Client: The target is a YqgE/AlgH family protein from Chitinophagaceae: MENASSLGKIIISTPDNNDPNFVQTPILLVEHNDRGAVGFVLHFPLKRNLNELSEFTHYPPIPIYIGGPVDQEHLFFLHRRPDLIDDGTHIMDGIYYAGNFQQVLMHLQDQTLTEKDIRLFIGYAGWDPQQLEDEIKEGSWMVSEHPASYVFDYAQASNKV

The starting nanobody, numbered sequentially, is: QVQLVESGGGLVQAGGSLRLSCAASGSTSSIQIMGWYRQAPGKQREVVATSDILGYPSYADSVKGRFTISRDNDKNTVDLQMNNLKPEDTADYYCRALTIDRSPRIYLYWGQGTQVTVSS

Predicted complex (target, then binder):
């Protein structure tokens, strides 16, 4: 049986009861297959918008989030406008991972795509093959009851700290 | 594991300046955000300023234009230059680091704090 998978689910790290510094953090899984897993850490805004990056000074101020420690020199995105953005991967609940970024930029510029439709990340969280499955089995992660669309409802909880 | 040590606090008259410094050691490559928080007696701890992995600052409204945060990734320090100090800036000042390791796990680390007293 090759069924993945926690694709499109939000996982939450379980507490280390001996480490008072540990923070439970939701991560939305956007890839989960035999090559491993990819997710985005939710709720940690960079405090910097798209138009503050030198490549994008002429675009709207779309918030950027820290998605994880891997490949932090690149932007990644989620969206819910497959009518506007081609080639994305449906993950769950009408939410798409990646796709044609030039269409993203065009529709941000003409304002048919807004911050309610897209979430931008610097970097991602990664797992090697079988790593996430093993970590779930050993109890390091719990699968959240939150739907994937929670990514767009986001942020109210993450800044408590 | 990250350890944070603050320095630079003290007594200063209103209108004066202080520079706080926070030195990080340990697993410093995992640090994403460093910042300064403060807590006056009987009040909740509040954010003062943060500096993210790209070096961009964010400031509480009450300190904008007066305080400047700067981060030195080579020395693993974050400094807070505080100018035009007011009595209401009197507080314990704490350095905080948010880390994300490659596992990925998220941690928040606090320093022990440094006292700033601004006399009228």
């Amino acid at each position: 049986m090759e069924n993945a998978s926690s694709l499109g689910k939000i996982i939450i790290s379980t507490p280390d009861n001996n480490d008072p510094n540990f923070v439970q953090t939701p991560i939305l899984l956007v890839e989960h297959n035999d090559r491993g897993a990819v997710g985005f850490v939710l709720h940690f805004p960079l405090k910097r918008n798209l138009n503050e990056l030198s490549e994008f000074t002429h675009y709207p101020p779309i918030p950027i989030y820290i998605g994880g420690p891997v490949d932090q020199e690149h932007l990644f995105f989620l969206h819910r406008r497959p009518d506007l953005i081609d080639d994305g991967t449906h993950i769950m609940d009408g939410i798409y991972y990646a796709g044609n970024f030039q269409q993203v930029l065009m529709h941000l510029q003409d304002q048919t795509l807004t911050e309610k439709d897209i979430r931008l990340f610097i970097g991602y969280a990664g797992w090697d093959p079988q790593q996430l499955e093993d970590e779930i089995k050993e109890g390091s992660w719990m699968v959240s009851e939150h739907p994937a669309s929670y990514v767009f409802d986001y942020a109210q909880a993450s800044n408590k700290v | 594991q990250v350890q944070l040590v603050e320095s630079g606090g003290g007594l200063v008259q209103a209108g004066g300046s202080l520079r706080l410094s926070c030195a990080a050691s340990g697993s410093t490559s995992s640090i994403q955000i460093m910042g300064w928080y403060r807590q006056a007696p009987g009040k909740q701890r509040e954010v003062v300023a943060t500096s993210d992995i790209l070096g961009y600052p964010s400031y509480a409204d009450s300190v904008k234009g007066r305080f400047t945060i700067s981060r030195d990734n080579d020395k693993n320090t974050v400094d807070l230059q505080m100018n035009n100090l007011k009595p209401e800036d009197t507080a314990d000042y704490y350095c905080r680091a948010l880390t994300i390791d490659r596992s990925p796990r998220i941690y928040l680390y606090w320093g022990q704090g440094t006292q700033v007293t601004v006399s009228s």

Consultant: All structures and outcomes here are computed predictions, untested by experiment.

Client: Would S to K at position 58 with L to R at position 108 be a step backward? S58 grazes target K47; L108 touches target V23 and V161 and hydrogen-bonds to N21, backbone to backbone.

Consultant: Yes, predicted binding worsens. No reliable pose emerges, and neither added charge can be blamed individually.

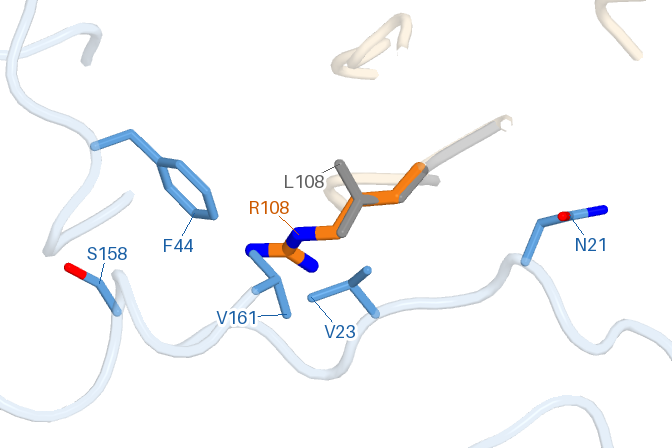
L to R at position 108, overlaid on the baseline pose near target N21, V23 and V161 (old side chain gray, new orange, target blue). Each close-up shows one of several predicted models, with close polar atoms joined by dashes; the text goes by what most predictions agree on, which may be fewer bonds.

Client: Explain what Y to H at position 56 with L to I at position 98 does. The originals touch target R48 and F44, respectively.

Consultant: It impairs predicted binding. The pose is uncertain, though either contact might suffer from the changed shapes.

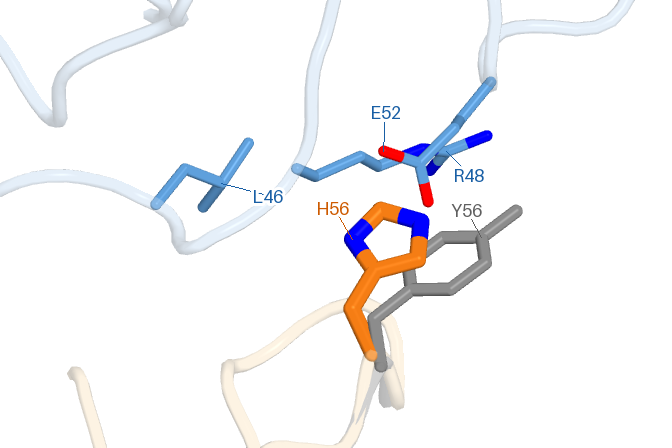
Y to H at position 56, overlaid on the baseline pose near target R48.

Client: Is R to Q at position 102 with P to V at position 104 an improvement? R102 grazes target P69 and G126; P104 contacts target I27, A125, W127 and W141.

Consultant: No, the predictions are roughly equal. Glutamine makes no lasting contact, while valine keeps all proline's partners except W141, apparently a sufficient nonpolar replacement.

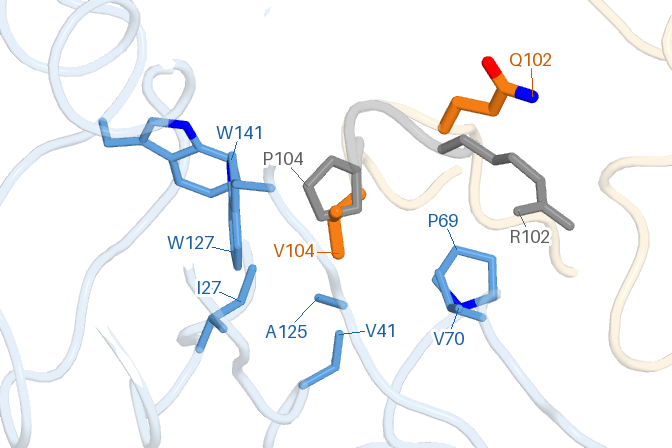
R to Q at position 102 and P to V at position 104, near target I27 and W127.

Client: If my goal is better predicted binding, is L to V at position 54 with L to A at position 108 worth synthesizing? L54 has no stable contact; L108 meets target N21, V23 and V161.

Consultant: Likely yes: predicted binding improves greatly, making this the baseline. V54 grazes target R48, and A108 keeps only the backbone bond. Binder Q32 and I100 gain packing against target F44, and Y56 against target E52. Less bulk may let the nanobody settle better, though neither substitution is isolated.

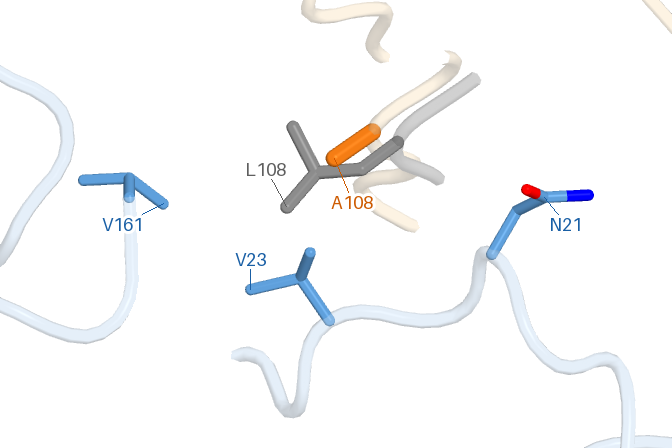
L to A at position 108, near target N21, V23 and V161.

Client: Would D to F at position 52, Y to R at position 56 and Y to R at position 109 be a setback? D52 touches target L46, Y56 target R48 and E52, and Y109 target N21.

Consultant: Yes, predicted binding worsens sharply, with no dependable pose. Arginine near target R48 might be repelled.

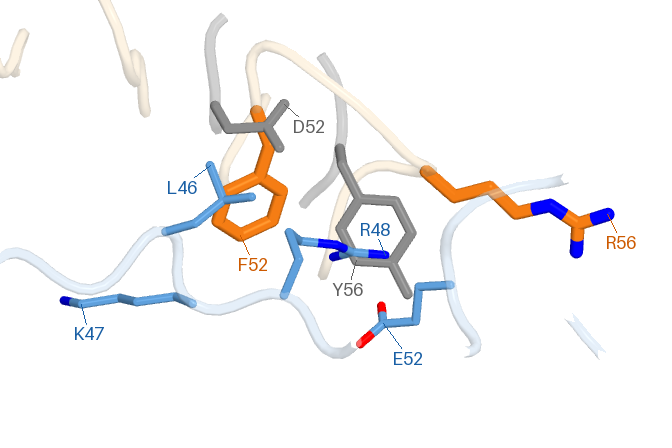
D to F at position 52 and Y to R at position 56, near target L46 and R48.

Client: What do Y to Q at position 56 and Y to V at position 109 do? Y56 lies against target R48 and hydrogen-bonds to E52; Y109 touches target N21.

Consultant: They greatly impair predicted binding. Q56 trades those contacts for a backbone hydrogen bond with R48, while V109 still touches N21. Losing tyrosine's packing may outweigh new contacts from binder I53 and V54.

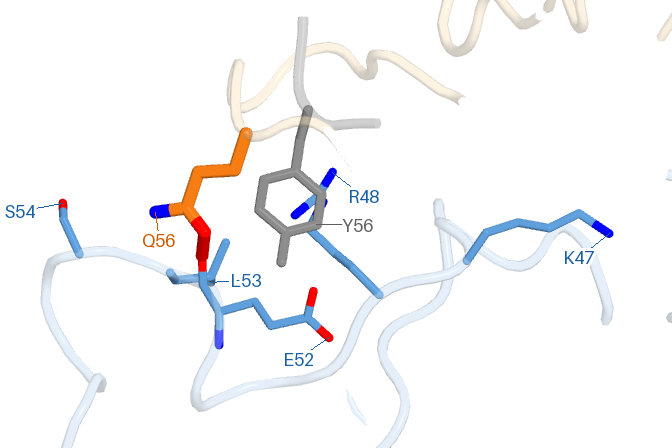
Y to Q at position 56, near target R48 and E52.

Client: Does L to F at position 98 with D to I at position 101 beat the baseline? L98 contacts target F44 and V161; D101 skims target P69.

Consultant: No, it is a large predicted step backward. Phenylalanine may crowd F44, but the pose is unreliable.

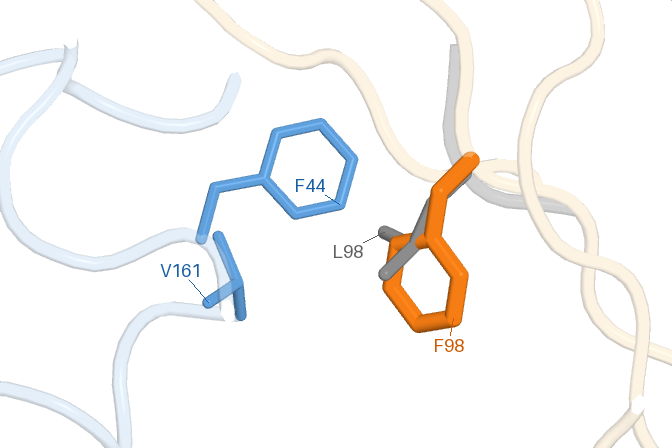
L to F at position 98, overlaid on the baseline pose near target F44 and V161.

Client: Is I to F at position 100 with Y to F at position 109 worth making? I100 rests against target F44, G68 and P69; Y109 against target N21.

Consultant: No, it is expected to bind far worse. No trustworthy pose shows whether the added bulk or the lost hydroxyl matters.

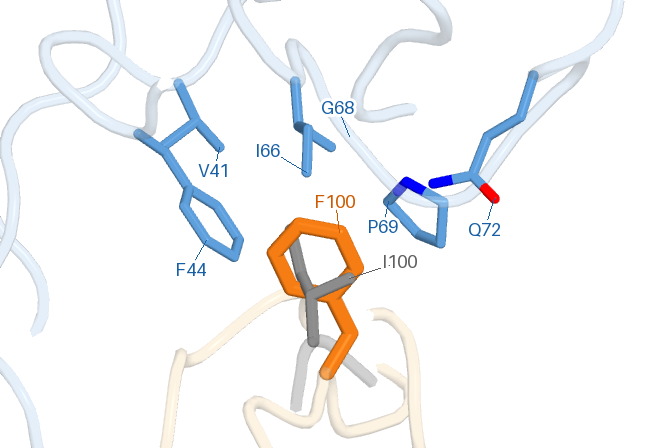
I to F at position 100, near target F44, G68 and P69.

Client: Would S to D at position 58, L to V at position 98 and S to T at position 103 set us back? S58 grazes target K47, L98 contacts target F44 and V161, and S103 skims target W127, E135 and W141.

Consultant: No, this candidate is a predicted step forward and becomes the baseline. D58 rests against K47, V98 keeps F44, and T103 remains peripheral. Pairing opposite charges at K47 plausibly contributes.

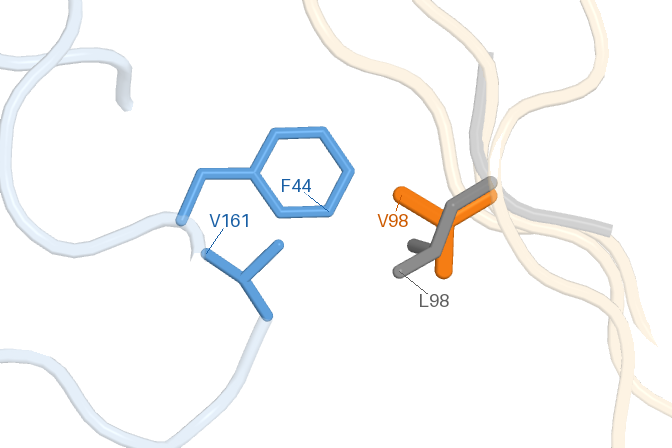
L to V at position 98, near target F44 and V161.

Client: Explain the effect of P to I at position 104 with I to L at position 106. P104 touches target I27, P69, A125, W127 and W141; I106 touches target V23, T25 and F44, with a backbone bond to V23.

Consultant: It impairs predicted binding. L106 adds target V41 and V161, but I104 loses I27 and P69, perhaps because isoleucine fits this loop poorly.

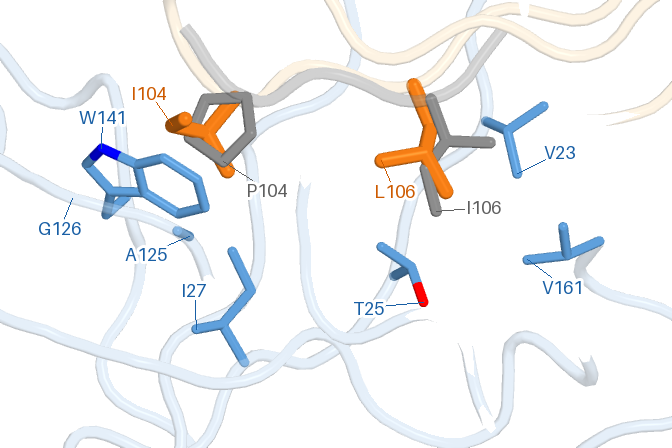
P to I at position 104 and I to L at position 106, near target V23, I27 and W141.

Client: Is D to N at position 52 with I to L at position 106 an improvement? D52 touches target L46 and forms a salt bridge with R48; I106 lies against target V23, T25 and F44.

Consultant: No, it is predicted to be about equal. The salt bridge disappears, but N52 hydrogen-bonds to L46's backbone, and L106 adds packing and a backbone bond with T25, possibly compensating.

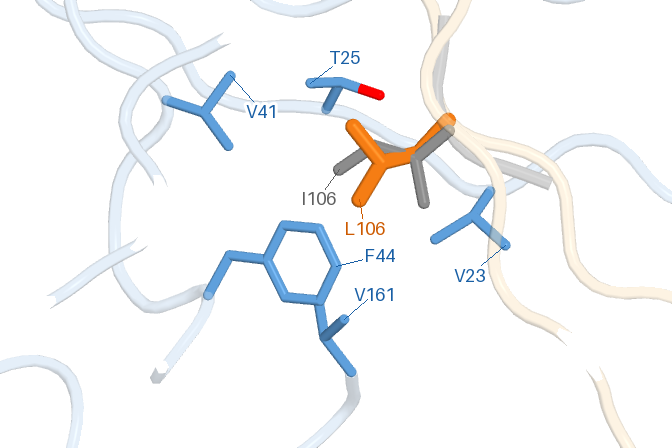
I to L at position 106, near target V23, T25 and F44.

Client: Starting from those same contacts, is D to W at position 52 with I to L at position 106 worth synthesizing?

Consultant: No, it is expected to bind worse. L106 again bonds to target T25. W52 bonds to the target backbone at P45 and L46 and touches K47, but the R48 salt bridge goes and binder D58 loses its K47 packing. The large ring may disrupt these charge pairings.

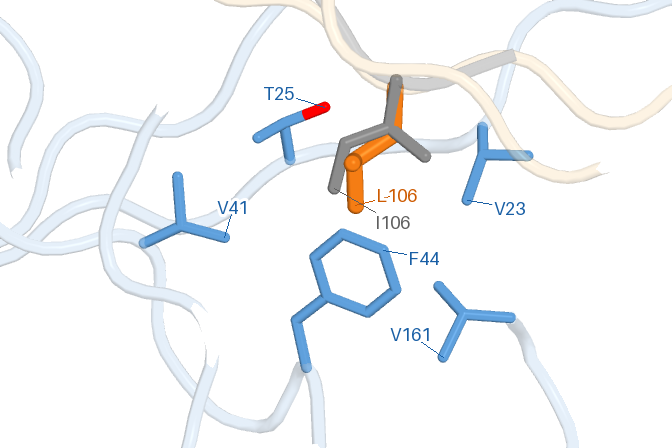
I to L at position 106, near target T25, V41 and F44.

Client: Would V to F at position 54 with P to G at position 104 be a step backward? V54 grazes target R48; P104 sits against the target patch around I27 and W127.

Consultant: No, predicted binding improves, and this becomes the baseline. F54 reaches target L46 and I122, nonpolar partners suited to its ring. G104 makes little contact, but its flexibility may let binder R102 bond to target G126, backbone to backbone, and binder T103 meet target W127. Binder Y56 loses packing against target E52.

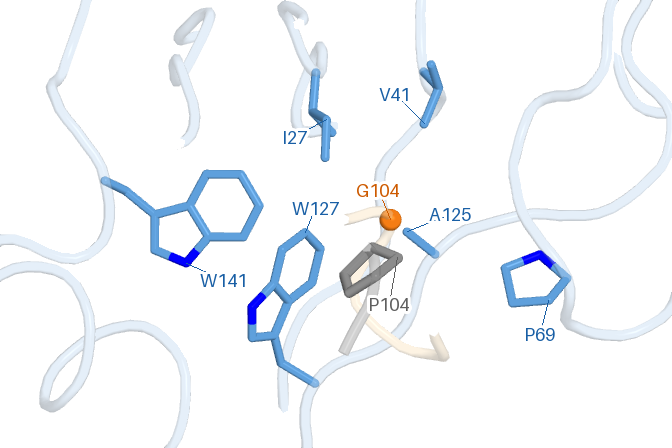
P to G at position 104, near target I27, A125 and W127.

Client: What do Y to L at position 56, D to S at position 58 and A to L at position 108 do? Y56 touches target R48, D58 salt-bridges target K47, and A108 bonds to target N21's backbone.

Consultant: They severely impair predicted binding, leaving no credible pose. Losing the ring and salt bridge while restoring bulk could all contribute.

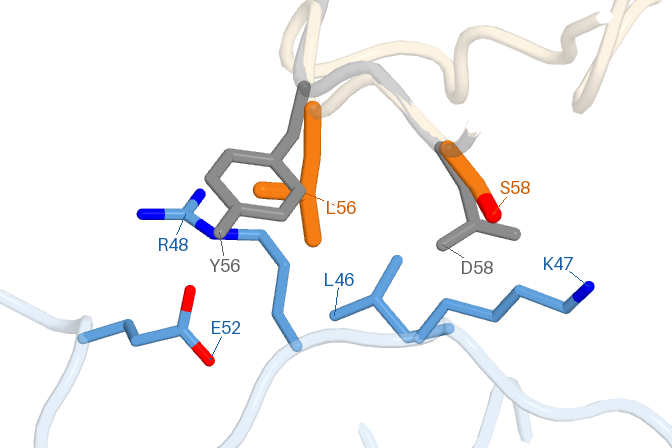
Y to L at position 56 and D to S at position 58, overlaid on the baseline pose near target K47 and R48.

Client: Do D to E at position 52, Y to H at position 56 and I to Y at position 100 improve things? D52 touches target L46, Y56 target R48, and I100 target F44, G68 and P69.

Consultant: No, the prediction is far worse. Those contacts persist and others appear, but binder F54, D58 and R102 lose interactions with target I122, K47 and G126, respectively. The interface may be shifting to accommodate the replacements.

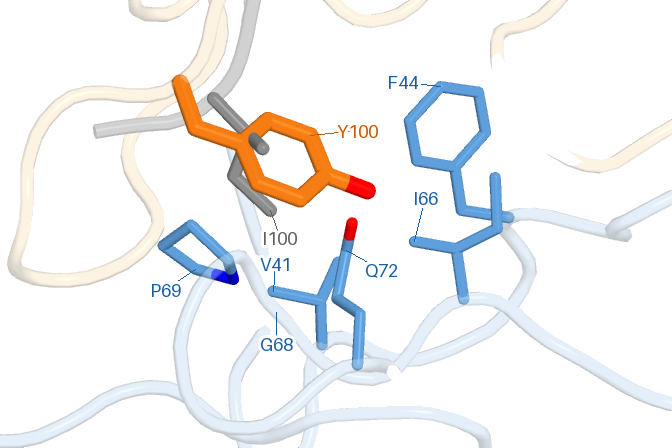
I to Y at position 100, near target F44, I66 and P69.

Client: Is a candidate with V to G at position 98, D to F at position 101 and I to M at position 106 worth making? V98 touches target F44 and V161, D101 skims target P69, and I106 contacts target V23, T25 and F44.

Consultant: Probably not; predicted binding looks unchanged. G98 loses its contacts, F101 stays marginal, and M106 keeps isoleucine's partners. New interactions of binder R105 and Y107 with target D16 may offset the loss.

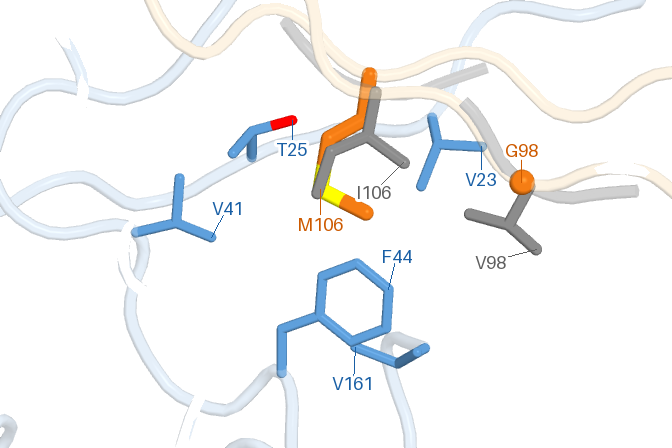
V to G at position 98 and I to M at position 106, near target V23 and F44.

Client: Would Q to E at position 32, D to T at position 52 and T to S at position 103 lose ground? Q32 contacts target F44 and Q72, D52 target L46, and T103 target W127.

Consultant: Yes, predicted binding worsens. Those contacts survive and S103 adds hydrogen bonds to target G126 and Q131, while binder V98 leaves F44. The contacts don't clearly explain the decline.

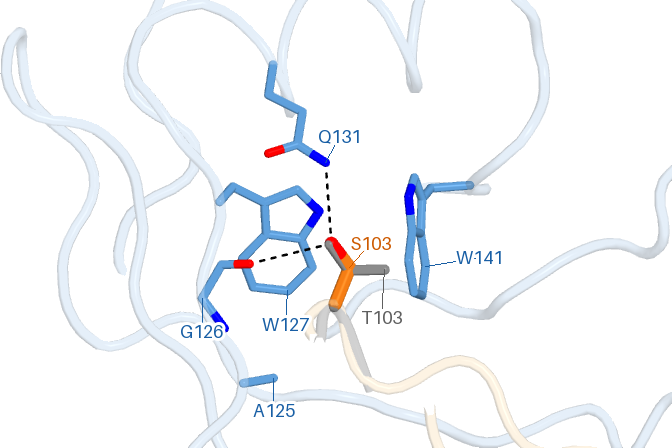
T to S at position 103, near target G126, W127 and Q131.

Client: Explain what D to G at position 58 with Y to F at position 109 does. D58 salt-bridges target K47; Y109 touches target N21.

Consultant: It weakens predicted binding. F109 still meets N21, but G58 holds no contact, so the lost salt bridge is a plausible cause.

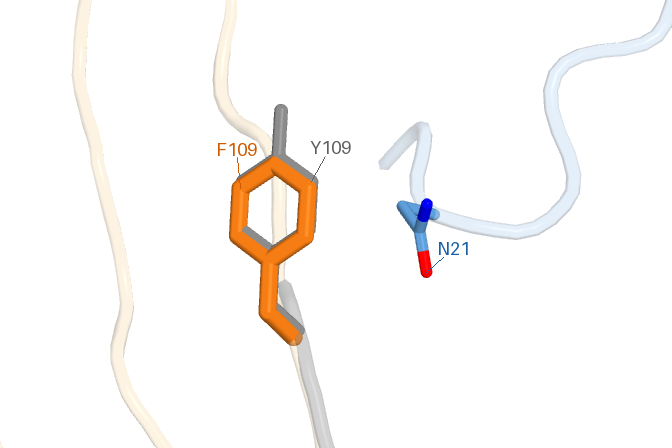
Y to F at position 109, beside target N21.

Client: Which candidate is best overall?

Consultant: The one carrying F54, D58, V98, T103, G104 and A108, predicted to bind far better than the starting nanobody: QVQLVESGGGLVQAGGSLRLSCAASGSTSSIQIMGWYRQAPGKQREVVATSDIFGYPDYADSVKGRFTISRDNDKNTVDLQMNNLKPEDTADYYCRAVTIDRTGRIYAYWGQGTQVTVSS

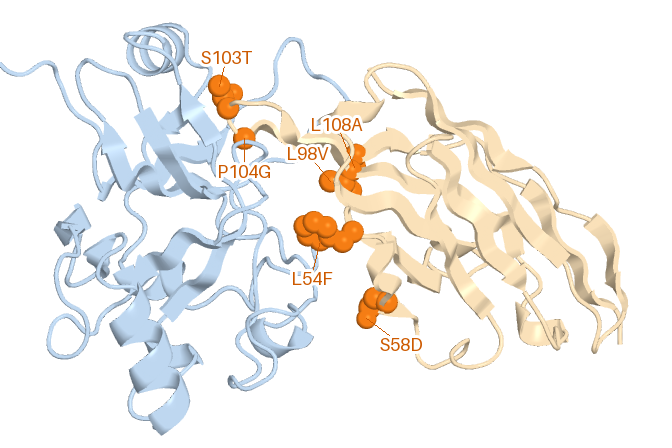
The final complex, target pale blue and binder pale orange, with side chains changed from the start as orange spheres.

Client: What does this target want from a binder?

Consultant: The predictions favor a CDR3 loop whose backbone at positions 102, 106 and 108 bonds to target G126, V23 and N21. They favor small residues at 104 and 108, and moderate nonpolar ones at 98, 100 and 106 around target F44. In CDR2, they favor F54 against target L46 and I122, Y56 against target R48, and acidic D58 beside target K47.

They disfavor aromatic rings at 52, 98 and 100, and favor keeping Y56 and Y109, since every candidate replacing either fares worse. Because the substitutions come in groups, these individual preferences remain inferences.